Fitting a nanobody to the ICEBs1 excisionase from Mitsuokella

This site on the Mitsuokella ICEBs1 excisionase posed a mixed chemical problem. Its helices and loops put greasy side chains beside charged groups and exposed backbone, so a binder had to cover nonpolar surface without stranding polar atoms. No experiments stand behind the structures or binding outcomes described here; all are computed predictions.

The target sequence was: MKQEVNEKIDTETVRFVTTKEAMKIMCCSRPAASRAIHLTNERLKKQGCYVMRGRCNRQAFFETLGYR

The starting nanobody was: DVQLVESGGGLVQAGGSLRLSCAASGFIFKKYSMYWGRQAPGKGREWVSGINPKGNKTAYASSVKGRFTISRDNAKNTLYLQMNNLKPEDTALYYCVKFDIDEDEESENGTIYQYWGQGTQVTVSS

Structure prediction before any mutation:
């Protein structure tokens, strides 16, 4: 019932990009957007971060595209 | 040889307008999505807007939505950004951007290659 550290509290400062959002941002097909998400999550895994299929950290997503 | 050459920047008063252009060469322009990015003094590069190959799907960062309009002319290989109601925080070096993204679902090791122009300076005074 009580989760340790309530993830809801921490998530207000963390944002994710789903594949659908990536398609909108990149104005591209789903395979291209999925690839950008995948490449982002591979980099995050090498840094020791947990990742989820079908989405990635928003800041990290933009870094993959060359933004900050 | 991908080349992206931005122009149209300048000094403008707050509330004013500018139209940026990007002349593209070295690739089949109409086949690629195109983007505008910017870098404000002392800050990192920020995504501003994107447009699909046909020009009928666009996207905007929340900070510019409703004020900026991206467009393209595939016959002239030119990307545009109409900037209206400019604010001091819009002051930045504006870049035209192209990505090469492998769309093949079987690619395990796709790389996103990024091409950025030299940028055109926009300065908005109060």
């Amino acid at each position: 019932m009580k989760q340790e550290v309530n993830e809801k509290i921490d998530t207000e400062t963390v944002r994710f990009v789903t594949t659908k959002e990536a398609m909108k941002i990149m104005c591209c097909s789903r395979p291209a957007a999925s690839r950008a998400i995948h490449l982002t999550n591979e980099r995050l895994k090498k840094q020791g971060c947990y990742v989820m299929r079908g989405r990635c950290n928003r800041q990290a997503f933009f870094e993959t595209l060359g933004y900050r | 040889d991908v080349q992206l050459v931005e122009s149209g920047g300048g000094l403008v008063q707050a509330g004013g307008s500018l139209r940026l252009s990007c002349a593209a060469s070295g690739f089949i322009f109409k086949k690629y999505s195109m983007y505008w990015g910017r870098q404000a003094p002392g800050k990192g590069r920020e995504w501003v807007s994107g447009i699909n190959p046909k020009g009928n799907k666009t996207a905007y960062a929340s900070s510019v939505k409703g004020r900026f309009t991206i467009s393209r002319d595939n016959a002239k290989n030119t990307l545009y950004l109409q900037m209206n109601n400019l604010k001091p925080e819009d002051t930045a070096l504006y870049y035209c951007v192209k990505f090469d993204i492998d769309e093949d679902e079987e690619s395990e090791n796709g790389t996103i290659y990024q091409y950025w122009g030299q940028g055109t300076q926009v300065t908005v005074s109060s």

Numbering is sequential along each chain rather than by an antibody scheme. Each candidate was made from the best design so far, the parent, and compared with it.

With Gly110→Pro in the binder's CDR3, the modelled complex was about as tight as the parent's. Glycine had only grazed target Arg35 and Leu39, whereas the proline ring rested against Leu39. Proline adds nonpolar surface and restricts the backbone, but neither brought a net gain, and glycine stayed.

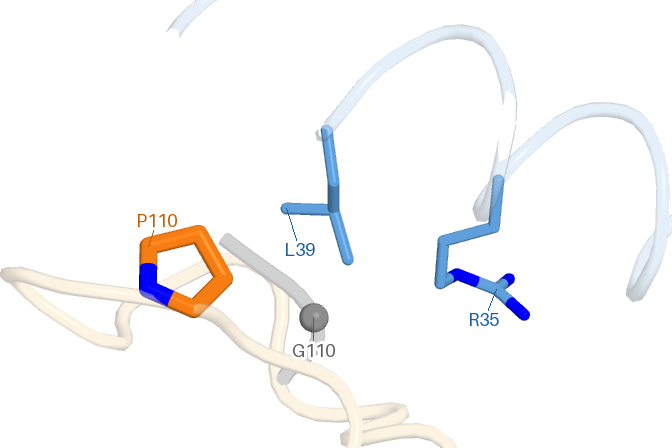
Gly110→Pro is shown near target Arg35 and Leu39, with the old residue gray, the new one orange and target residues blue. Here and below, any dashes link polar atoms that lie close in one sampled model; the description keeps to bonds found in a majority of the models.

Glu106→Asp, also in CDR3, appeared inconsequential for predicted binding. Neither acid held a steady contact with the target, so shortening the side chain at the same charge presumably changed little. The swap was not kept.

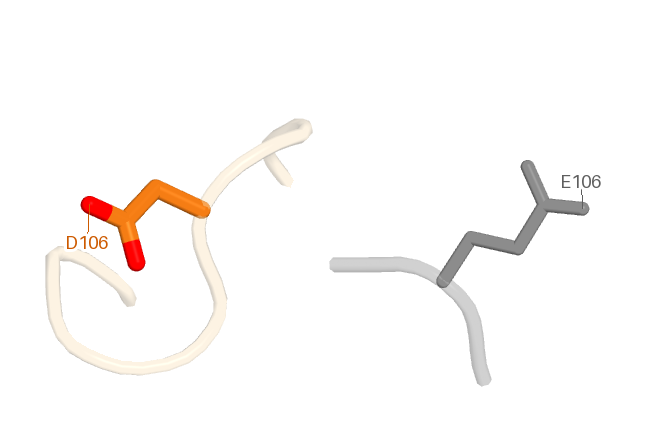
Glu106→Asp is shown with the old binder laid onto the new pose and no target residue close enough to draw.

The Tyr35→His variant, altered in CDR1, was predicted to bind far less tightly than the parent and was dropped. Like tyrosine, histidine lay against target Met26 and hydrogen-bonded to its backbone. Nearby, however, binder Ser33 moved its hydrogen bond from the backbone of target Cys27 to that of Met26 and came to rest against Cys27. The smaller, more polar ring may have altered how the loop sat.

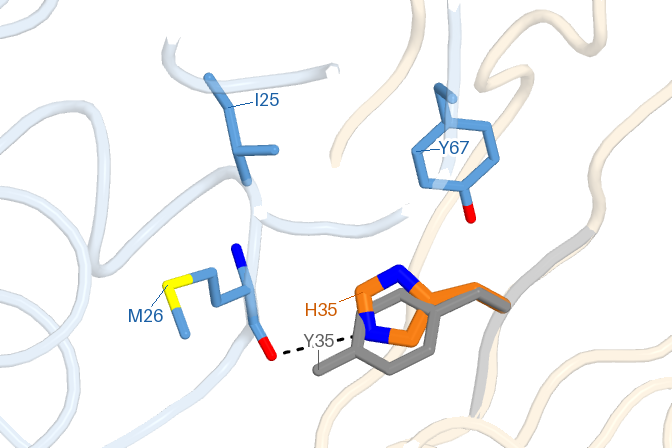
Tyr35→His is shown by target Ile25, Met26 and Tyr67, with the old binder laid onto the new pose.

When Ser33→Thr/Phe99→Trp was made, the binder was expected to bind far worse, and the pair was discarded. In the parent, Ser33 bonded to the target's Cys27 backbone and Phe99 in CDR3 covered target Leu65 and Tyr67. The candidate could not be placed reliably on the target. Both swaps added bulk, so crowding was plausible, but this candidate could not separate their effects.

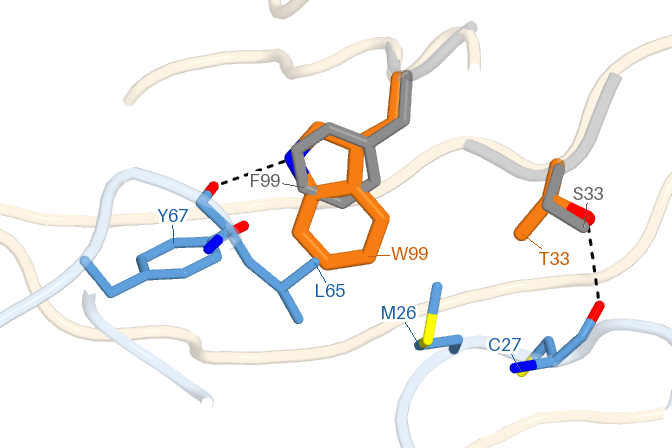
Ser33→Thr/Phe99→Trp is shown with target Met26, Cys27, Leu65 and Tyr67.

Ile101→Pro/Ser107→Asp in CDR3 weakened computed binding and was not kept. Ile101 had nestled among target Met26, Ala32 and Arg35, while proline made no lasting contact. Asp107 formed a backbone hydrogen bond to Arg35, which serine had only brushed. The new bond may have failed to repay the lost nonpolar packing.

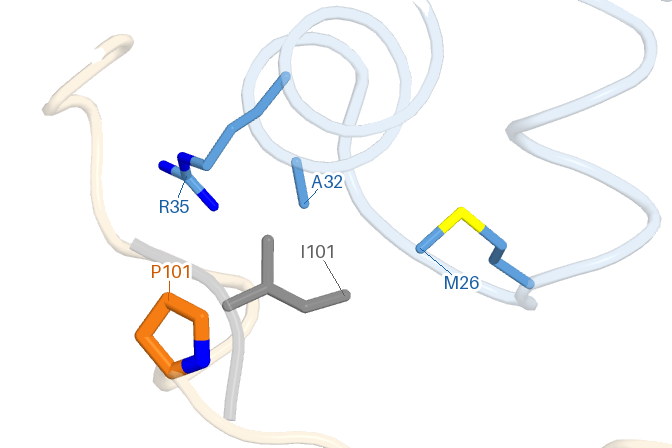
Ile101→Pro is shown with target Met26, Ala32 and Arg35.

With Ser33→Thr alone, the modelled complex was far looser than the parent's, so serine stayed. Threonine preserved the hydrogen bond to the target's Cys27 backbone and also pressed against that residue. Those contacts did not explain the loss, although the extra methyl group may have fitted poorly so close to the target's main chain.

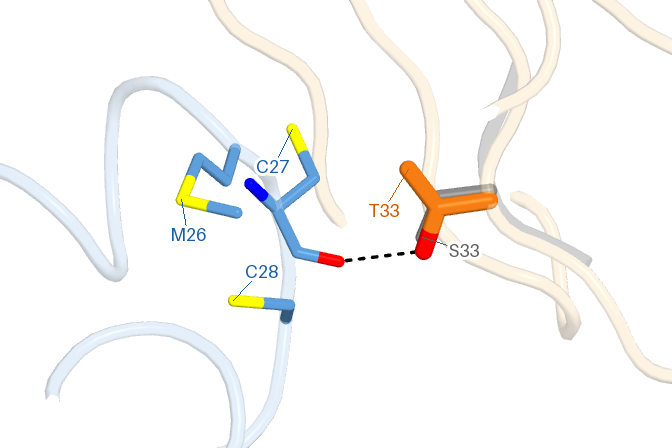
Ser33→Thr is shown beside target Met26, Cys27 and Cys28.

Pro53→Leu/Thr58→Ile in CDR2 appeared detrimental to predicted binding and was dropped. Both original residues had skimmed target Cys27. Leu53 lost that touch and Ile58 did not improve on it, so the greasier side chains found nothing new to cover. Removing proline may also have loosened the loop.

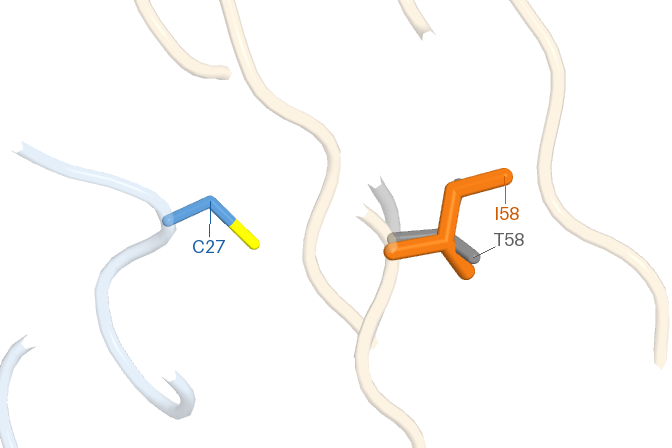
Thr58→Ile is shown near target Cys27.

The Tyr35→Leu/Glu108→Asp variant was predicted to bind far less tightly and was discarded. It gave no dependable bound structure. Leucine could not reproduce tyrosine's side-chain bond to the target's Met26 backbone, whereas Glu108 in CDR3 had merely grazed target His38. That made position 35 the likelier cause, without proving it.

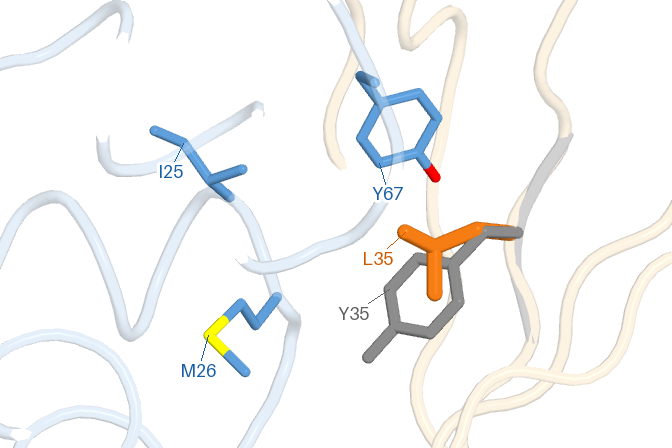
Tyr35→Leu is shown by target Ile25, Met26 and Tyr67, with the variant laid onto the earlier design's pose.

When Asn52→Asp/Phe99→Ile was made, the binder was expected to bind better, and this candidate became the parent. Asp52 in CDR2 lay against target Cys27 as asparagine had, and Ile99 took over phenylalanine's contacts with target Leu65 and Tyr67. Isoleucine may have fitted that nonpolar patch more comfortably, or the added negative charge may have suited a target rich in basic residues. Neither swap could be credited alone.

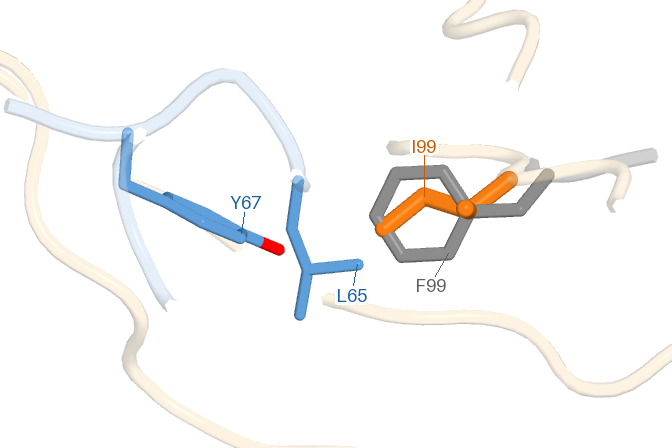
Phe99→Ile is shown against target Leu65 and Tyr67.

Tyr35→Phe/Ile51→His weakened computed binding relative to this new parent and was not kept. Phenylalanine still covered target Met26 but lacked the hydroxyl that had bonded to its backbone. Position 51 in CDR2 stayed at the fringe of target Cys27, while binder Asp52 lost its packing there. The missing hydrogen bond and a disturbed CDR2 could both have contributed.

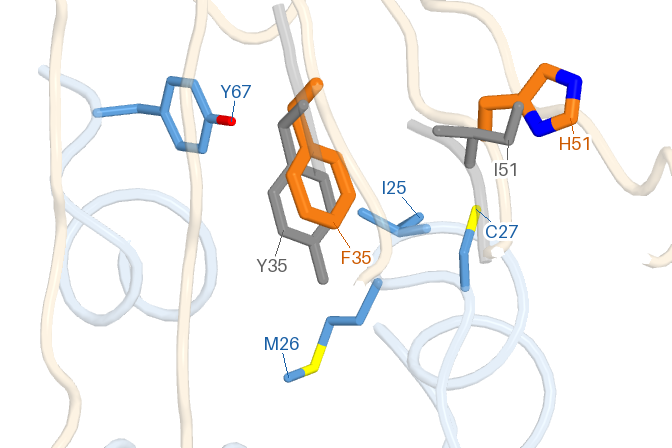
Tyr35→Phe/Ile51→His is shown with target Ile25, Met26, Cys27 and Tyr67.

With Ile28→Thr in CDR1, the modelled complex was about as tight as the parent's. Neither residue engaged the target steadily, which probably explained why a smaller, more polar side chain mattered so little. Isoleucine stayed.

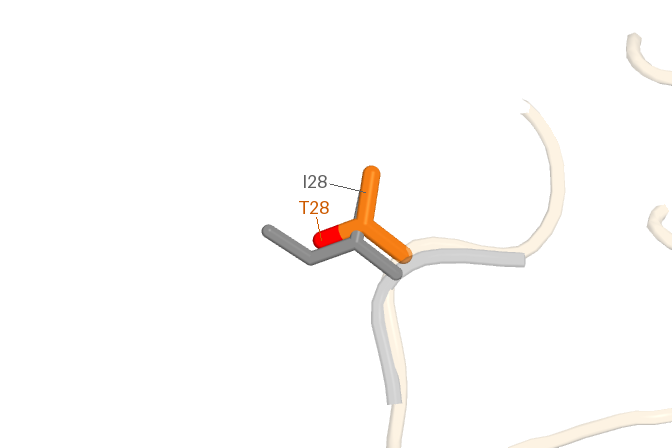
Ile28→Thr is shown with no target residue near enough to draw.

Lys57→Arg in CDR2 appeared inconsequential for predicted binding and was not adopted. Lysine had only brushed target Cys27, while arginine hydrogen-bonded to the backbone of target Met23 and Cys28. The cost of desolvating and immobilizing a long, charged side chain may have cancelled the gain.

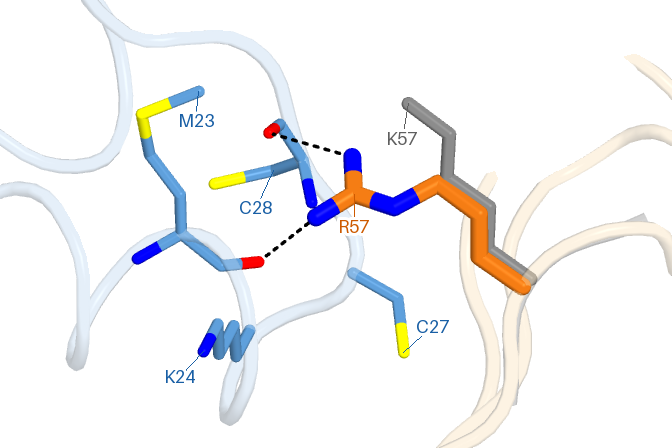
Lys57→Arg is shown with target Met23, Lys24, Cys27 and Cys28.

The Ile101→Thr/Gln114→Tyr variant, altered in CDR3, was predicted to bind far less tightly and was dropped. Threonine scarcely reached target Met26 and Ala32 and lost isoleucine's contact with Arg35. Tyrosine kept glutamine's packing against target Leu65 and Gly66 but not its bond to the Thr64 backbone. Either loss could have mattered.

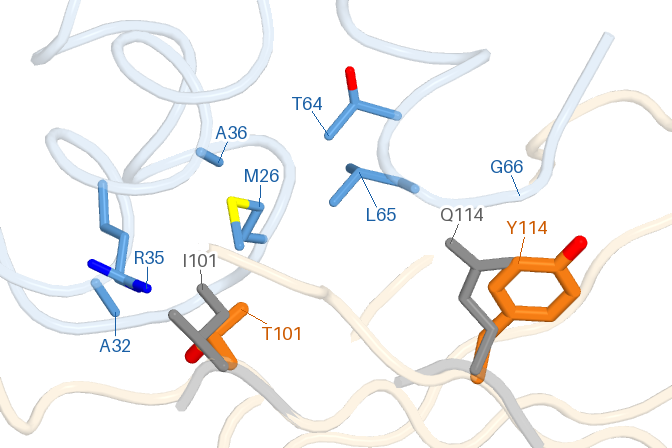
Ile101→Thr/Gln114→Tyr is shown with target Met26, Ala32, Arg35, Ala36, Thr64, Leu65 and Gly66.

When Asp102→Asn was made in CDR3, the binder was expected to bind about equally well, and aspartate stayed. Both residues bonded to target Arg35 through their own backbone, which was probably why the side-chain charge was dispensable.

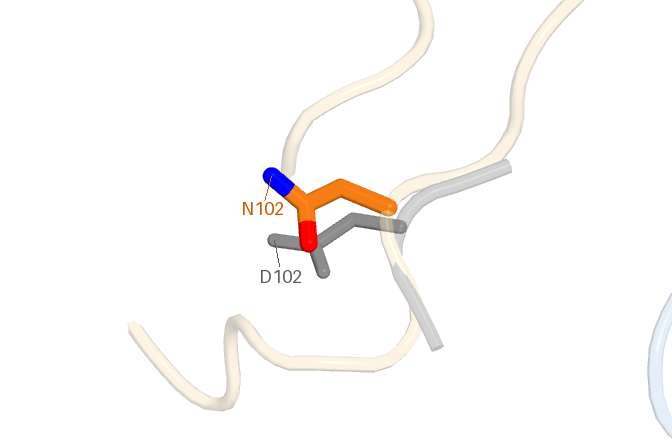
Asp102→Asn is shown with no target residue close enough to draw.

Asp52→Glu weakened computed binding and was rejected. Aspartate had sat against target Cys27, whereas glutamate hardly touched it. Since the charge was unchanged, the extra methylene probably spoiled a fit that depended on length.

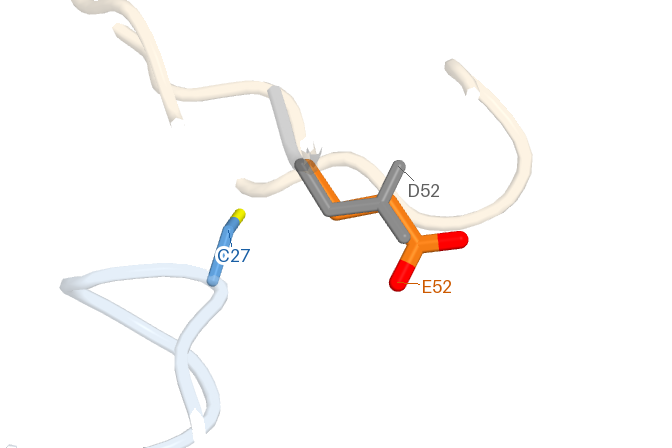
Asp52→Glu is shown beside target Cys27.

With Ser33→Tyr, the complex was predicted to be far looser, and serine again stayed. Where serine had bonded to the target's Cys27 backbone, the tyrosine candidate yielded no trustworthy arrangement to inspect. Together with the threonine result, this suggested little room for anything larger than serine.

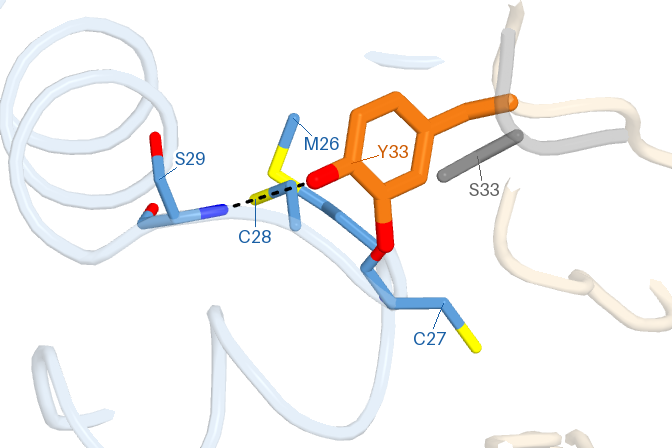
Ser33→Tyr is shown with target Met26, Cys27, Cys28 and Ser29.

Gln114→Thr appeared beneficial to predicted binding and was carried forward. Glutamine had bonded to the backbone of target Thr64 and leaned on Leu65 and Gly66. Threonine gave up those contacts and bonded to the Leu65 backbone instead. A shorter, less flexible side chain may have secured this end of the target helix at a lower cost in mobility.

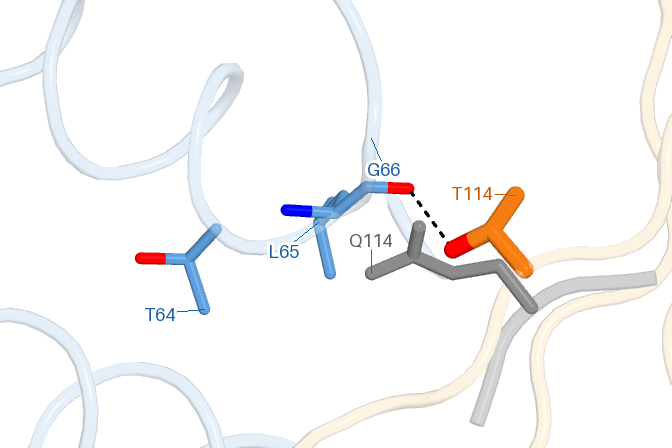
Gln114→Thr is shown with target Thr64, Leu65 and Gly66.

The Ile51→Tyr/Ile99→Val variant was predicted to bind far less tightly than the Thr114 parent and was discarded. Tyr51, like isoleucine, only skimmed target Cys27, and valine nearly lost the contact with target Leu65. Binder Ser33 gained a bond to the target's Met26 backbone and Thr114 settled against Leu65, without rescuing the result. Valine may have underfilled the patch, though bulk at position 51 could also have distorted CDR2.

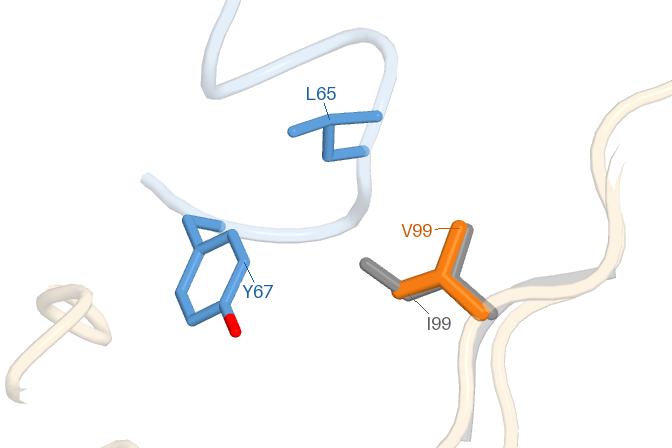
Ile99→Val is shown near target Leu65 and Tyr67.

The best design overall carried Asn52→Asp/Phe99→Ile/Gln114→Thr. It was predicted to bind far better than the starting nanobody, and its interface was modelled with confidence.

Its sequence was: DVQLVESGGGLVQAGGSLRLSCAASGFIFKKYSMYWGRQAPGKGREWVSGIDPKGNKTAYASSVKGRFTISRDNAKNTLYLQMNNLKPEDTALYYCVKIDIDEDEESENGTIYTYWGQGTQVTVSS

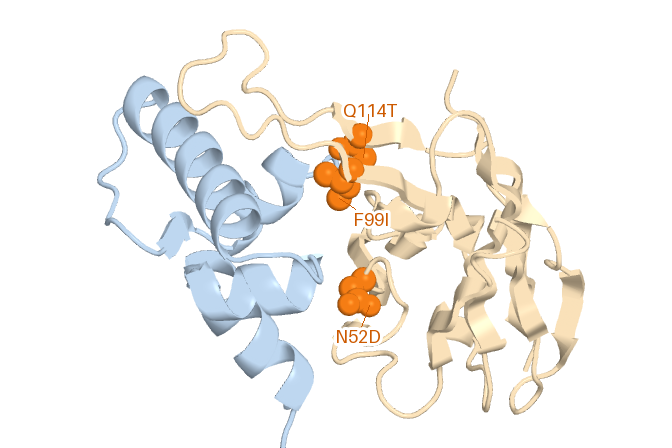
The whole final complex is shown with the target pale blue, the binder pale orange and the side chains that differ from the start as orange spheres.

The predictions favored a binder that met the target's exposed backbone with closely sized polar groups: Ser33 for target Cys27, Tyr35 for Met26 and Thr114 for Leu65. At binder position 52, beside Cys27, they preferred aspartate to the longer glutamate. They also favored isoleucine at 99 against target Leu65 and at 101 against Ala32 and Arg35, although that evidence came from paired swaps.

Several unvaried binder residues completed the modelled interface. Trp47 covered target Ile25, Phe62 and Tyr67, Trp116 met Tyr67, and Ile112 lay among Ala36, Leu39, Thr64 and Leu65. The binder's backbone bonded to target Arg68 from Arg45, and to Arg35 from Asp102 and Asp104.

The predictions argued against enlarging binder Ser33, replacing Tyr35 or lengthening Asp52, and less directly against shrinking Ile99 or Ile101 or putting a ring at position 51. Extra contacts from positions 57 and 110 brought no predicted gain, so a close fit at the established contacts seemed to matter more than adding new ones.